# A helical minibinder for a winged helix-turn-helix regulator

A histidine, the only ring-bearing aromatic residue of the site, sits in a short loop between two helices of the target, a winged helix-turn-helix transcriptional regulator from a Clostridiaceae bacterium.

Target sequence: MDRIELEKRADMIKAISHPDRLCIVFGLCRHQCNVGQIQNKLGLSQSGLSQHLAKLKAAGIIRGERNGKQICYHVVDGLARDVVELVFIGLDMTEEDCF

Starting binder, 87 residues: MSWEEFPEEAEEGLRELKESGASLNDIIKALAADLAKYLIEEAGGSVSSSTIESILSSVDSDDDDDYDASVDALIDALIDAAYESSS

Predicted starting complex, target first:
């Protein structure tokens, strides 16, 4: 793996290594079309949520798909899923640590 | 990277850190450093534990209001350290 490819993969780690974004990815793994509940539970403004979703999308962690009048987000990156599983299952952390 | 390839000693270190009462922010920074180390080693590089601890100390001691800047600096410093020794 050359340095350019390493830095691209490192961008993914940067995107998920934030308490709010990690919790957003965790919530999406459980409830794909429920970003409004995640926003409310984290106490995020609409602009704050949009910035976090944009960072996750730019890093290739999530993908948005239109479902009627709503956009449903899916976690599509295997590393991000593995990190969430390590933190919340492997380390026995709970949703209360996020919310 | 896959879950099965993530080092077991890194997972145990994170669990010990959690059990000692570390905050979620501290655990996430330690996790980011471990993931970066794993990526560096997958690429054929290396970074020492003392280098990782030094960089984590400099980031953690700043008590930074901008969390993204702290993580970005941590990961960039680890990658730079891994490649500066390979000239």
């Amino acid at each position: 793996m050359d340095r350019i490819e390493l830095e691209k993969r490192a961008d993914m780690i940067k995107a998920i290594s934030h308490p709010d974004r990690l919790c957003i990815v965790f919530g999406l793994c459980r409830h794909q079309c429920n970003v409004g509940q995640i926003q409310n539970k984290l106490g995020l403004s609409q602009s704050g949520l949009s910035q976090h979703l944009a960072k996750l999308k730019a890093a290739g962690i999530i993908r948005g798909e239109r479902n009627g009048k709503q956009i449903c987000y899916h976690v599509v990156d295997g590393l991000a899923r593995d990190v969430v599983e390590l933190v919340f299952i492997g380390l026995d952390m709970t949703e209360e640590d996020c919310f | 990277m896959s879950w099965e390839e993530f080092p077991e000693e890194a997972e145990e270190g994170l669990r010990e850190l959690k059990e000692s009462g570390a905050s979620l922010n501290d655990i996430i920074k330690a996790l980011a450093a471990d993931l970066a180390k794993y990526l560096i080693e997958e690429a054929g590089g290396s970074v020492s534990s003392s280098t990782i601890e030094s960089i984590l100390s400099s980031v953690d001691s700043d008590d930074d209001d901008d969390y993204d800047a702290s993580v970005d600096a941590l990961i960039d410093a680890l990658i730079d350290a891994a490649y500066e020794s390979s000239s």

The structures and all effects on binding come from a model's predictions, and none is measured. Each variant mutates the best binder so far, the parent, and replaces it only by outperforming it.

## S49->E + I75->V

The binder's S49 makes no lasting target contact, while its I75 rests against the target's I13 and K14. What follows from adding a charge at one and trimming the other?

The modelled interface is about as good as before. E49 stays out of contact, and V75 keeps the target's K14 but loses I13, a contact that seems dispensable here.

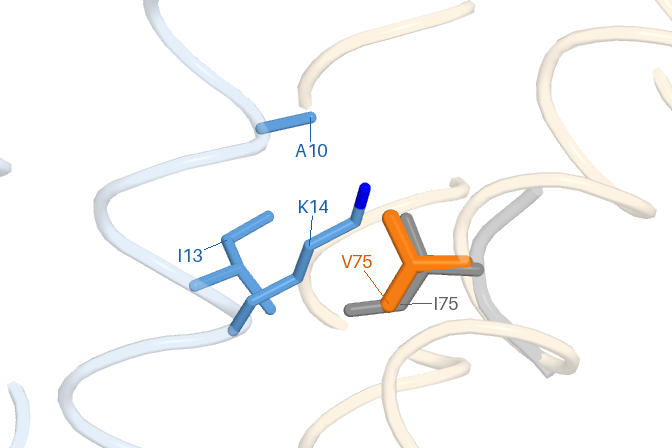
I75->V beside the target's A10, I13 and K14, with the old side chain gray, the new one orange and target residues blue. In every panel, a dashed line is a polar contact in that particular model; a bond that most other predictions lack is treated as absent in the text.

## L24->N

The binder's L24 lies against the target's M93. Can a polar amide stand in for it?

In silico, the variant performs like its parent. N24 only grazes the target's D97, and the binder's I28 and L39 lose the target's H18 and L6, respectively. The M93 contact probably contributes little.

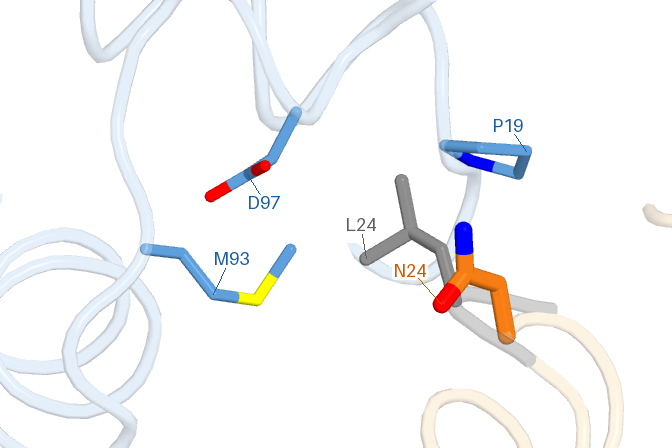
L24->N with the target's P19, M93 and D97.

## L14->P + L31->F

The binder's L14 touches the target's L91, and its L31 skims the target's V83, L86 and V87. How do a proline and an aromatic ring fare here?

Predicted binding hardly moves. P14 nearly loses the target's L91, while F31 reaches V87 and L91, and the binder's contacts with the target's D82 and M93 thin out. Proline usually strains a helix, so the larger ring may be offsetting a loss.

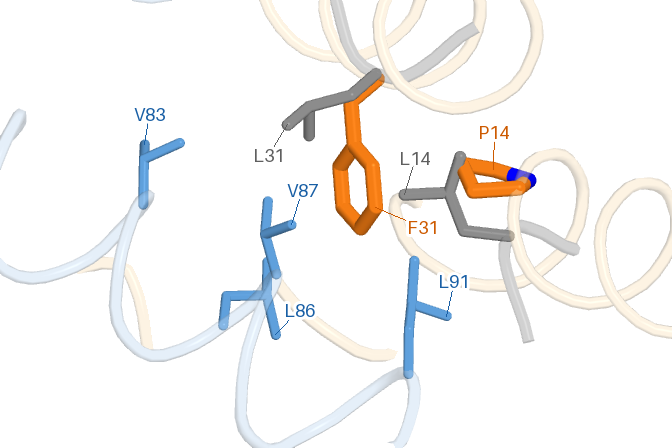
L31->F and L14->P with the target's V83, L86, V87 and L91.

## L35->I + E42->Q + I79->L

The binder's L35 and I79 meet the target's I13 and L6, respectively, and its E42 forms a salt bridge with the target's R9. What happens when the aliphatic residues change shape and the charge goes?

The modelled interaction holds steady. I35 adds the target's V83, L79 in the binder keeps the target's L6, and Q42 gives up the bridge. Either that bridge is worth little or the new nonpolar contacts make up for it.

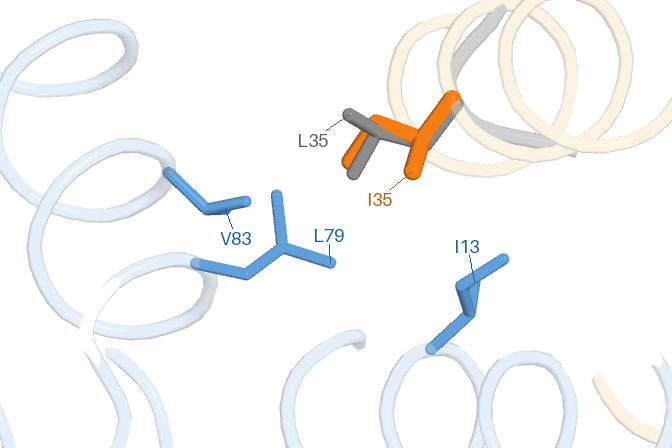
L35->I with the target's I13, L79 and V83.

## L14->M + I52->V + Y67->H

The binder's L14 touches the target's L91, its I52 has no lasting target contact, and its Y67 lies against the target's H18 and P19. What do these substitutions do together?

The modelled interface improves, and this variant becomes the parent. M14 spans the target's L86, V87 and L91, as suits a long, flexible, nonpolar side chain. H67 trades the target's P19 for a hydrogen bond to the backbone of S17, while V52 stays out of contact. Fuller coverage of the hydrophobic patch is a plausible cause, but no mutation can be credited separately.

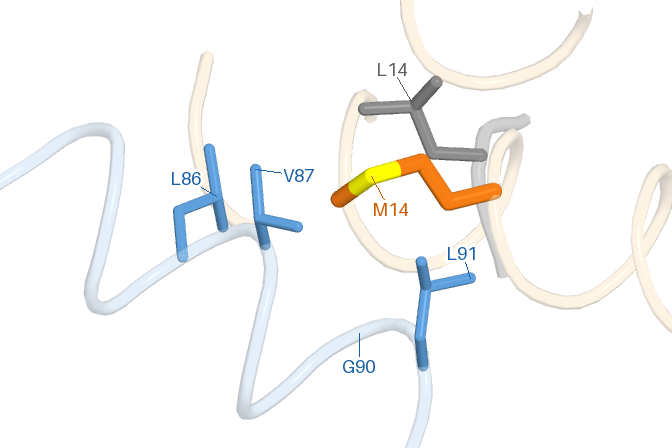
L14->M with the target's L86, V87, G90 and L91.

## P7->A

The binder's P7, in its first helix, only brushes the target's L86. Does alanine change anything?

This variant is predicted to bind more tightly and is carried forward. A7 settles against the target's L86, the binder's W3 gains the target's D82 and L86, and the binder's L39 gains the target's L79. Alanine restores a backbone NH and favors helical geometry, which probably lets this helix sit closer to the target.

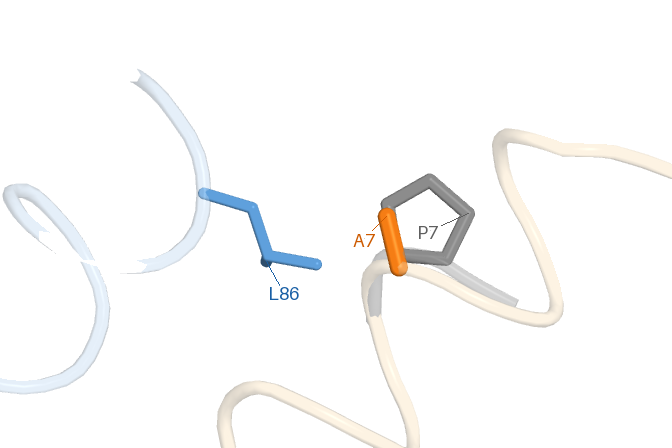
P7->A with the target's L86.

## R15->K + H67->Y

The binder's R15 hydrogen-bonds to the backbone of the target's I89 and touches G90. Its H67 bonds to the backbone of the target's S17 and touches H18. What comes of lysine and a return to tyrosine?

By the model, binding is about as likely as before. K15 keeps only the target's G90, while Y67 retains the S17 bond and regains P19. Either ring seems to serve, which suggests that histidine was not essential to the earlier gain.

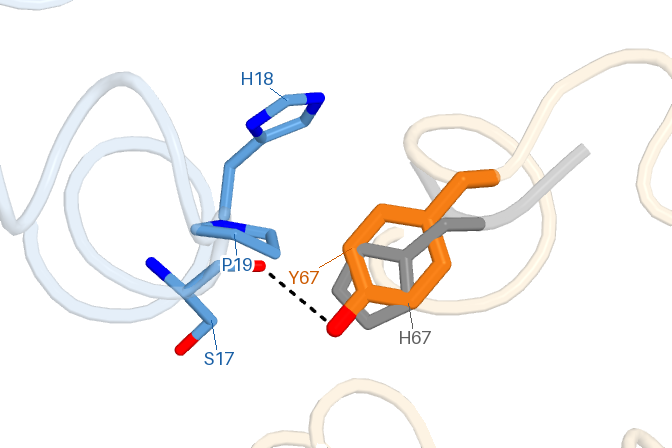
H67->Y with the target's S17, H18 and P19.

## S70->A + Y83->E

The binder's S70 has no lasting target contact, and its Y83, in the tail, leans on the target's R3. What is the effect of alanine and glutamate?

The variant outperforms its parent in silico and takes its place. Neither new residue makes a steady target contact, so direct contacts do not explain the gain. Elsewhere, the binder's A43 forms a backbone-to-backbone hydrogen bond with the target's D2, and its I79 reaches the target's A10. The binder may seat differently, though which mutation is responsible is unresolved.

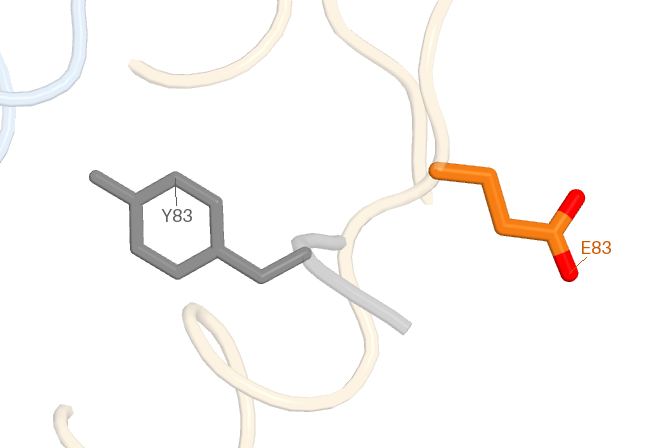
Y83->E, with the old binder laid onto the new pose and no target residue near enough to draw.

## S85->E

The binder's S85, also in the tail, has no regular partner on the target. Does another negative charge matter?

The modelled interaction is essentially unchanged. E85 finds no partner either, and probably faces solvent. The binder's E83 picks up the target's M1, while its A43 and I79 lose the target's L6 and A10.

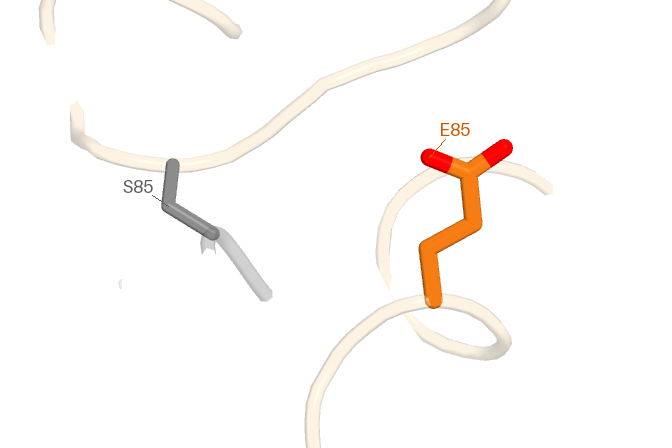
S85->E, with the old binder superposed on the new pose and no target residue close enough to show.

## S57->E + I75->V

The binder's S57 makes no steady target contact, and its I75 now touches the target's A10, I13 and K14. How does this pair of mutations fare?

It leaves predicted binding much the same. E57 stays clear of the target and V75 keeps the same neighbors, so valine appears large enough.

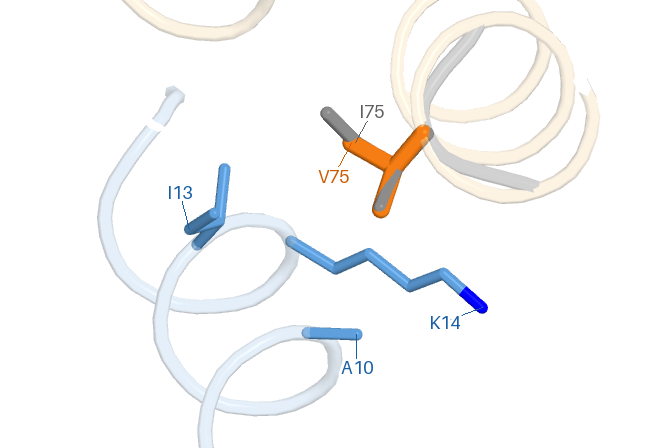
I75->V with the target's A10, I13 and K14.

## E11->M

The binder's E11 sits against the target's G90. What does a nonpolar side chain do there?

The variant ties with its parent in silico. M11 adds the target's L86 and I89, and the binder's A10 also reaches the target's L86. These contacts may be too peripheral to matter.

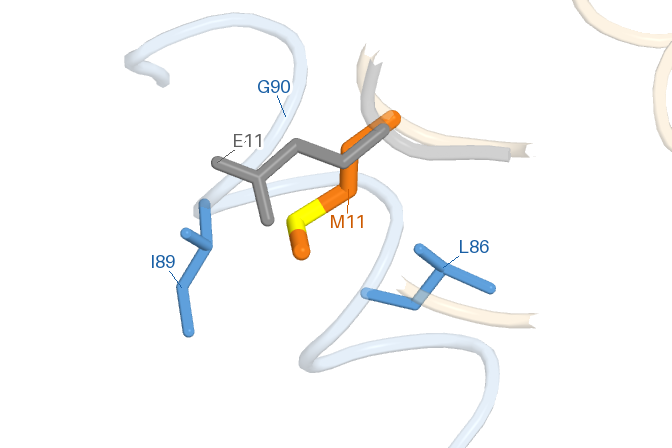
E11->M with the target's L86, I89 and G90.

## I75->V

The binder's I75 contacts the target's A10, I13 and K14. What does removing a methyl group do by itself?

The modelled interface neither improves nor deteriorates. V75 preserves those contacts, suggesting that the earlier paired mutations hid no real effect at this position.

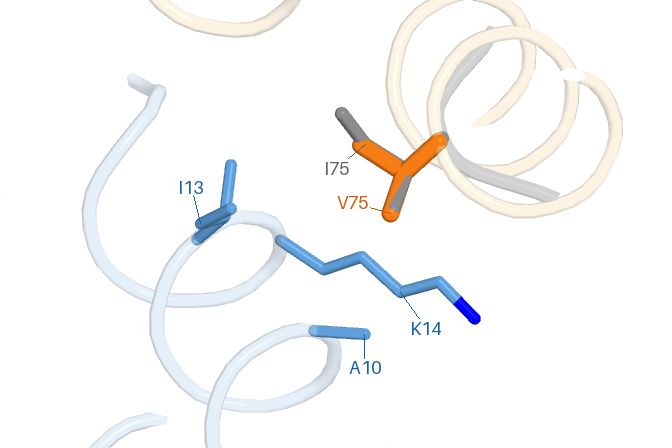
I75->V alongside the target's A10, I13 and K14.

## K18->E

The binder's K18 touches the target's L91 and hydrogen-bonds to its backbone. What if the charge is reversed?

Predicted binding stays level. E18 keeps the contact but loses the bond, since a carboxylate cannot donate one. The binder's R15 forms a salt bridge with the target's D92, which may compensate.

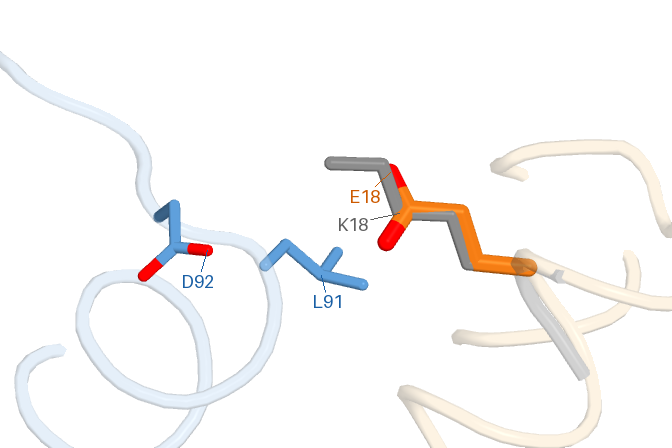
K18->E with the target's L91 and D92.

## M14->N + A32->S

The binder's M14 covers the target's L86, V87 and L91, and its A32 grazes the target's I13 and S17. How do polar residues fare in their place?

The variant is predicted to bind more weakly and is dropped. N14 retains only the target's L91, while S32 grazes the same residues as before. The binder's F6, A10 and E11 gain the target's L86 without rescuing the result. A short amide against a hydrophobic patch is the likelier cause, although serine may contribute.

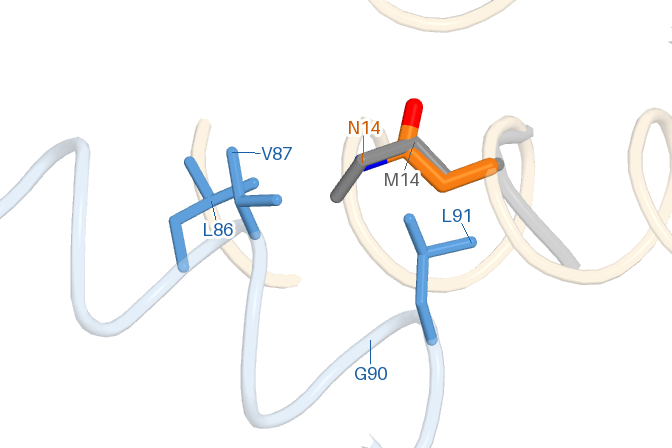
M14->N with the target's L86, V87, G90 and L91.

## D68->N

The binder's D68 forms salt bridges with the target's R21 and K55. What does neutralizing it do?

The model finds binding about equally likely. N68 loses the bridges but hydrogen-bonds to the target's R21, so a polar partner seems sufficient.

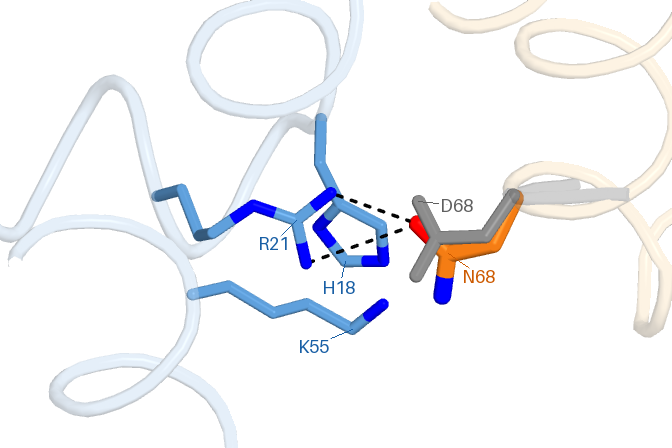
D68->N with the target's H18, R21 and K55.

## L35->F

The binder's L35 lies against the target's I13 and V83. What difference does phenylalanine make?

The strength of the modelled interaction barely shifts. F35 also reaches the target's M12 and L79, but the binder's L39 loses the target's L79. The ring may simply redistribute the packing.

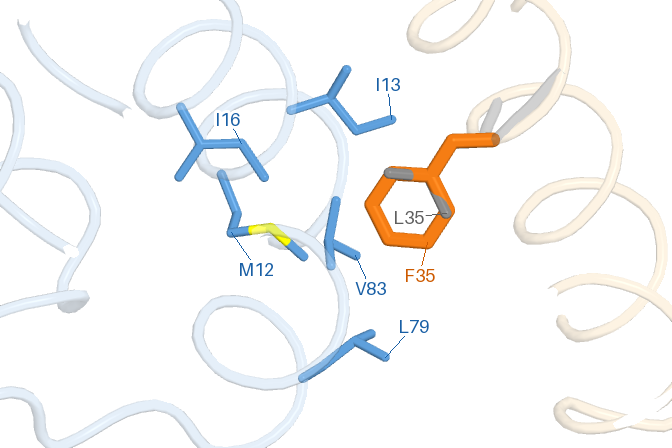
L35->F with the target's M12, I13, I16, L79 and V83.

## E11->M + D62->E

The binder's E11 touches the target's G90, and its loop residue D62 has no lasting target contact. What happens when both change?

In silico, performance matches the parent's. M11 again adds the target's L86 and I89, the binder's A7 loses the target's L86, and E62 remains out of contact. Extra nonpolar surface at this edge again seems to bring no net benefit.

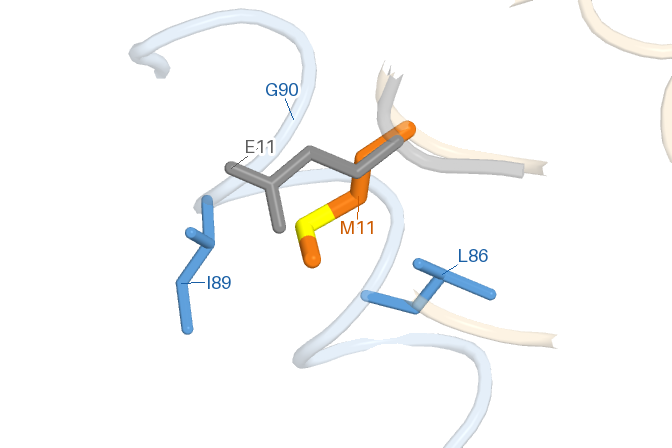
E11->M beside the target's L86, I89 and G90.

## L31->A

The binder's L31 lightly touches the target's V83, L86 and V87. What follows from cutting it back to a methyl group?

Predicted binding is roughly unaffected. A31 has no steady target contact, and the binder's M14 shifts from the target's L91 toward G90. Since phenylalanine was also tolerated, this position probably carries little of the interface.

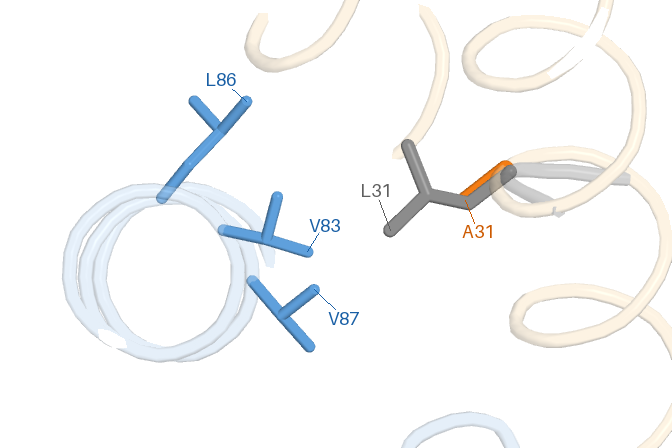
L31->A with the target's V83, L86 and V87.

## What the target wants from a binder

The best design carries P7->A + L14->M + I52->V + Y67->H + S70->A + Y83->E. It far outperforms the starting binder in silico, and its predicted interface is a confident one.

Final sequence: MSWEEFAEEAEEGMRELKESGASLNDIIKALAADLAKYLIEEAGGSVSSSTVESILSSVDSDDDDDHDAAVDALIDALIDAAEESSS

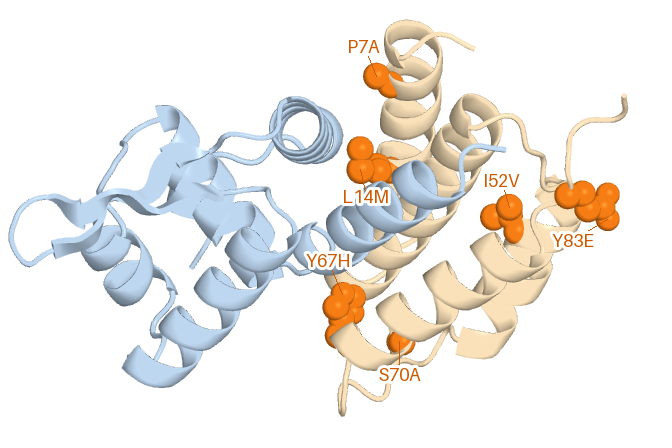
The final complex, with the target pale blue, the binder pale orange and side chains that differ from the start as orange spheres.

The predictions favor nonpolar coverage of the target's L79, V83, L86, V87 and L91, supplied largely by the binder's W3, A7 and M14. Alanine in place of proline at binder position 7 is the only gain traced to a single mutation. Position 14 appears best served by a long hydrophobic side chain, and the combination of asparagine there with serine at 32 is one to avoid.

The target's L6, A10 and I13 are met by the binder's L35, L39, I40, I75 and I79. The hydrophobic replacements tried at 35, 75 and 79 are all tolerated. Near the target's S17 and H18, binder position 67 accepts either histidine or tyrosine, each able to bond to the backbone.

The binder's D76 pairs with the target's K14, though its importance is untested, and position 68 can face the target's R21 with either an acid or an amide. The model prefers A70 and E83 as a pair, for unclear reasons. It gives no reward for more bulk at binder positions 11 or 35, or for added charge at positions that do not reach the target.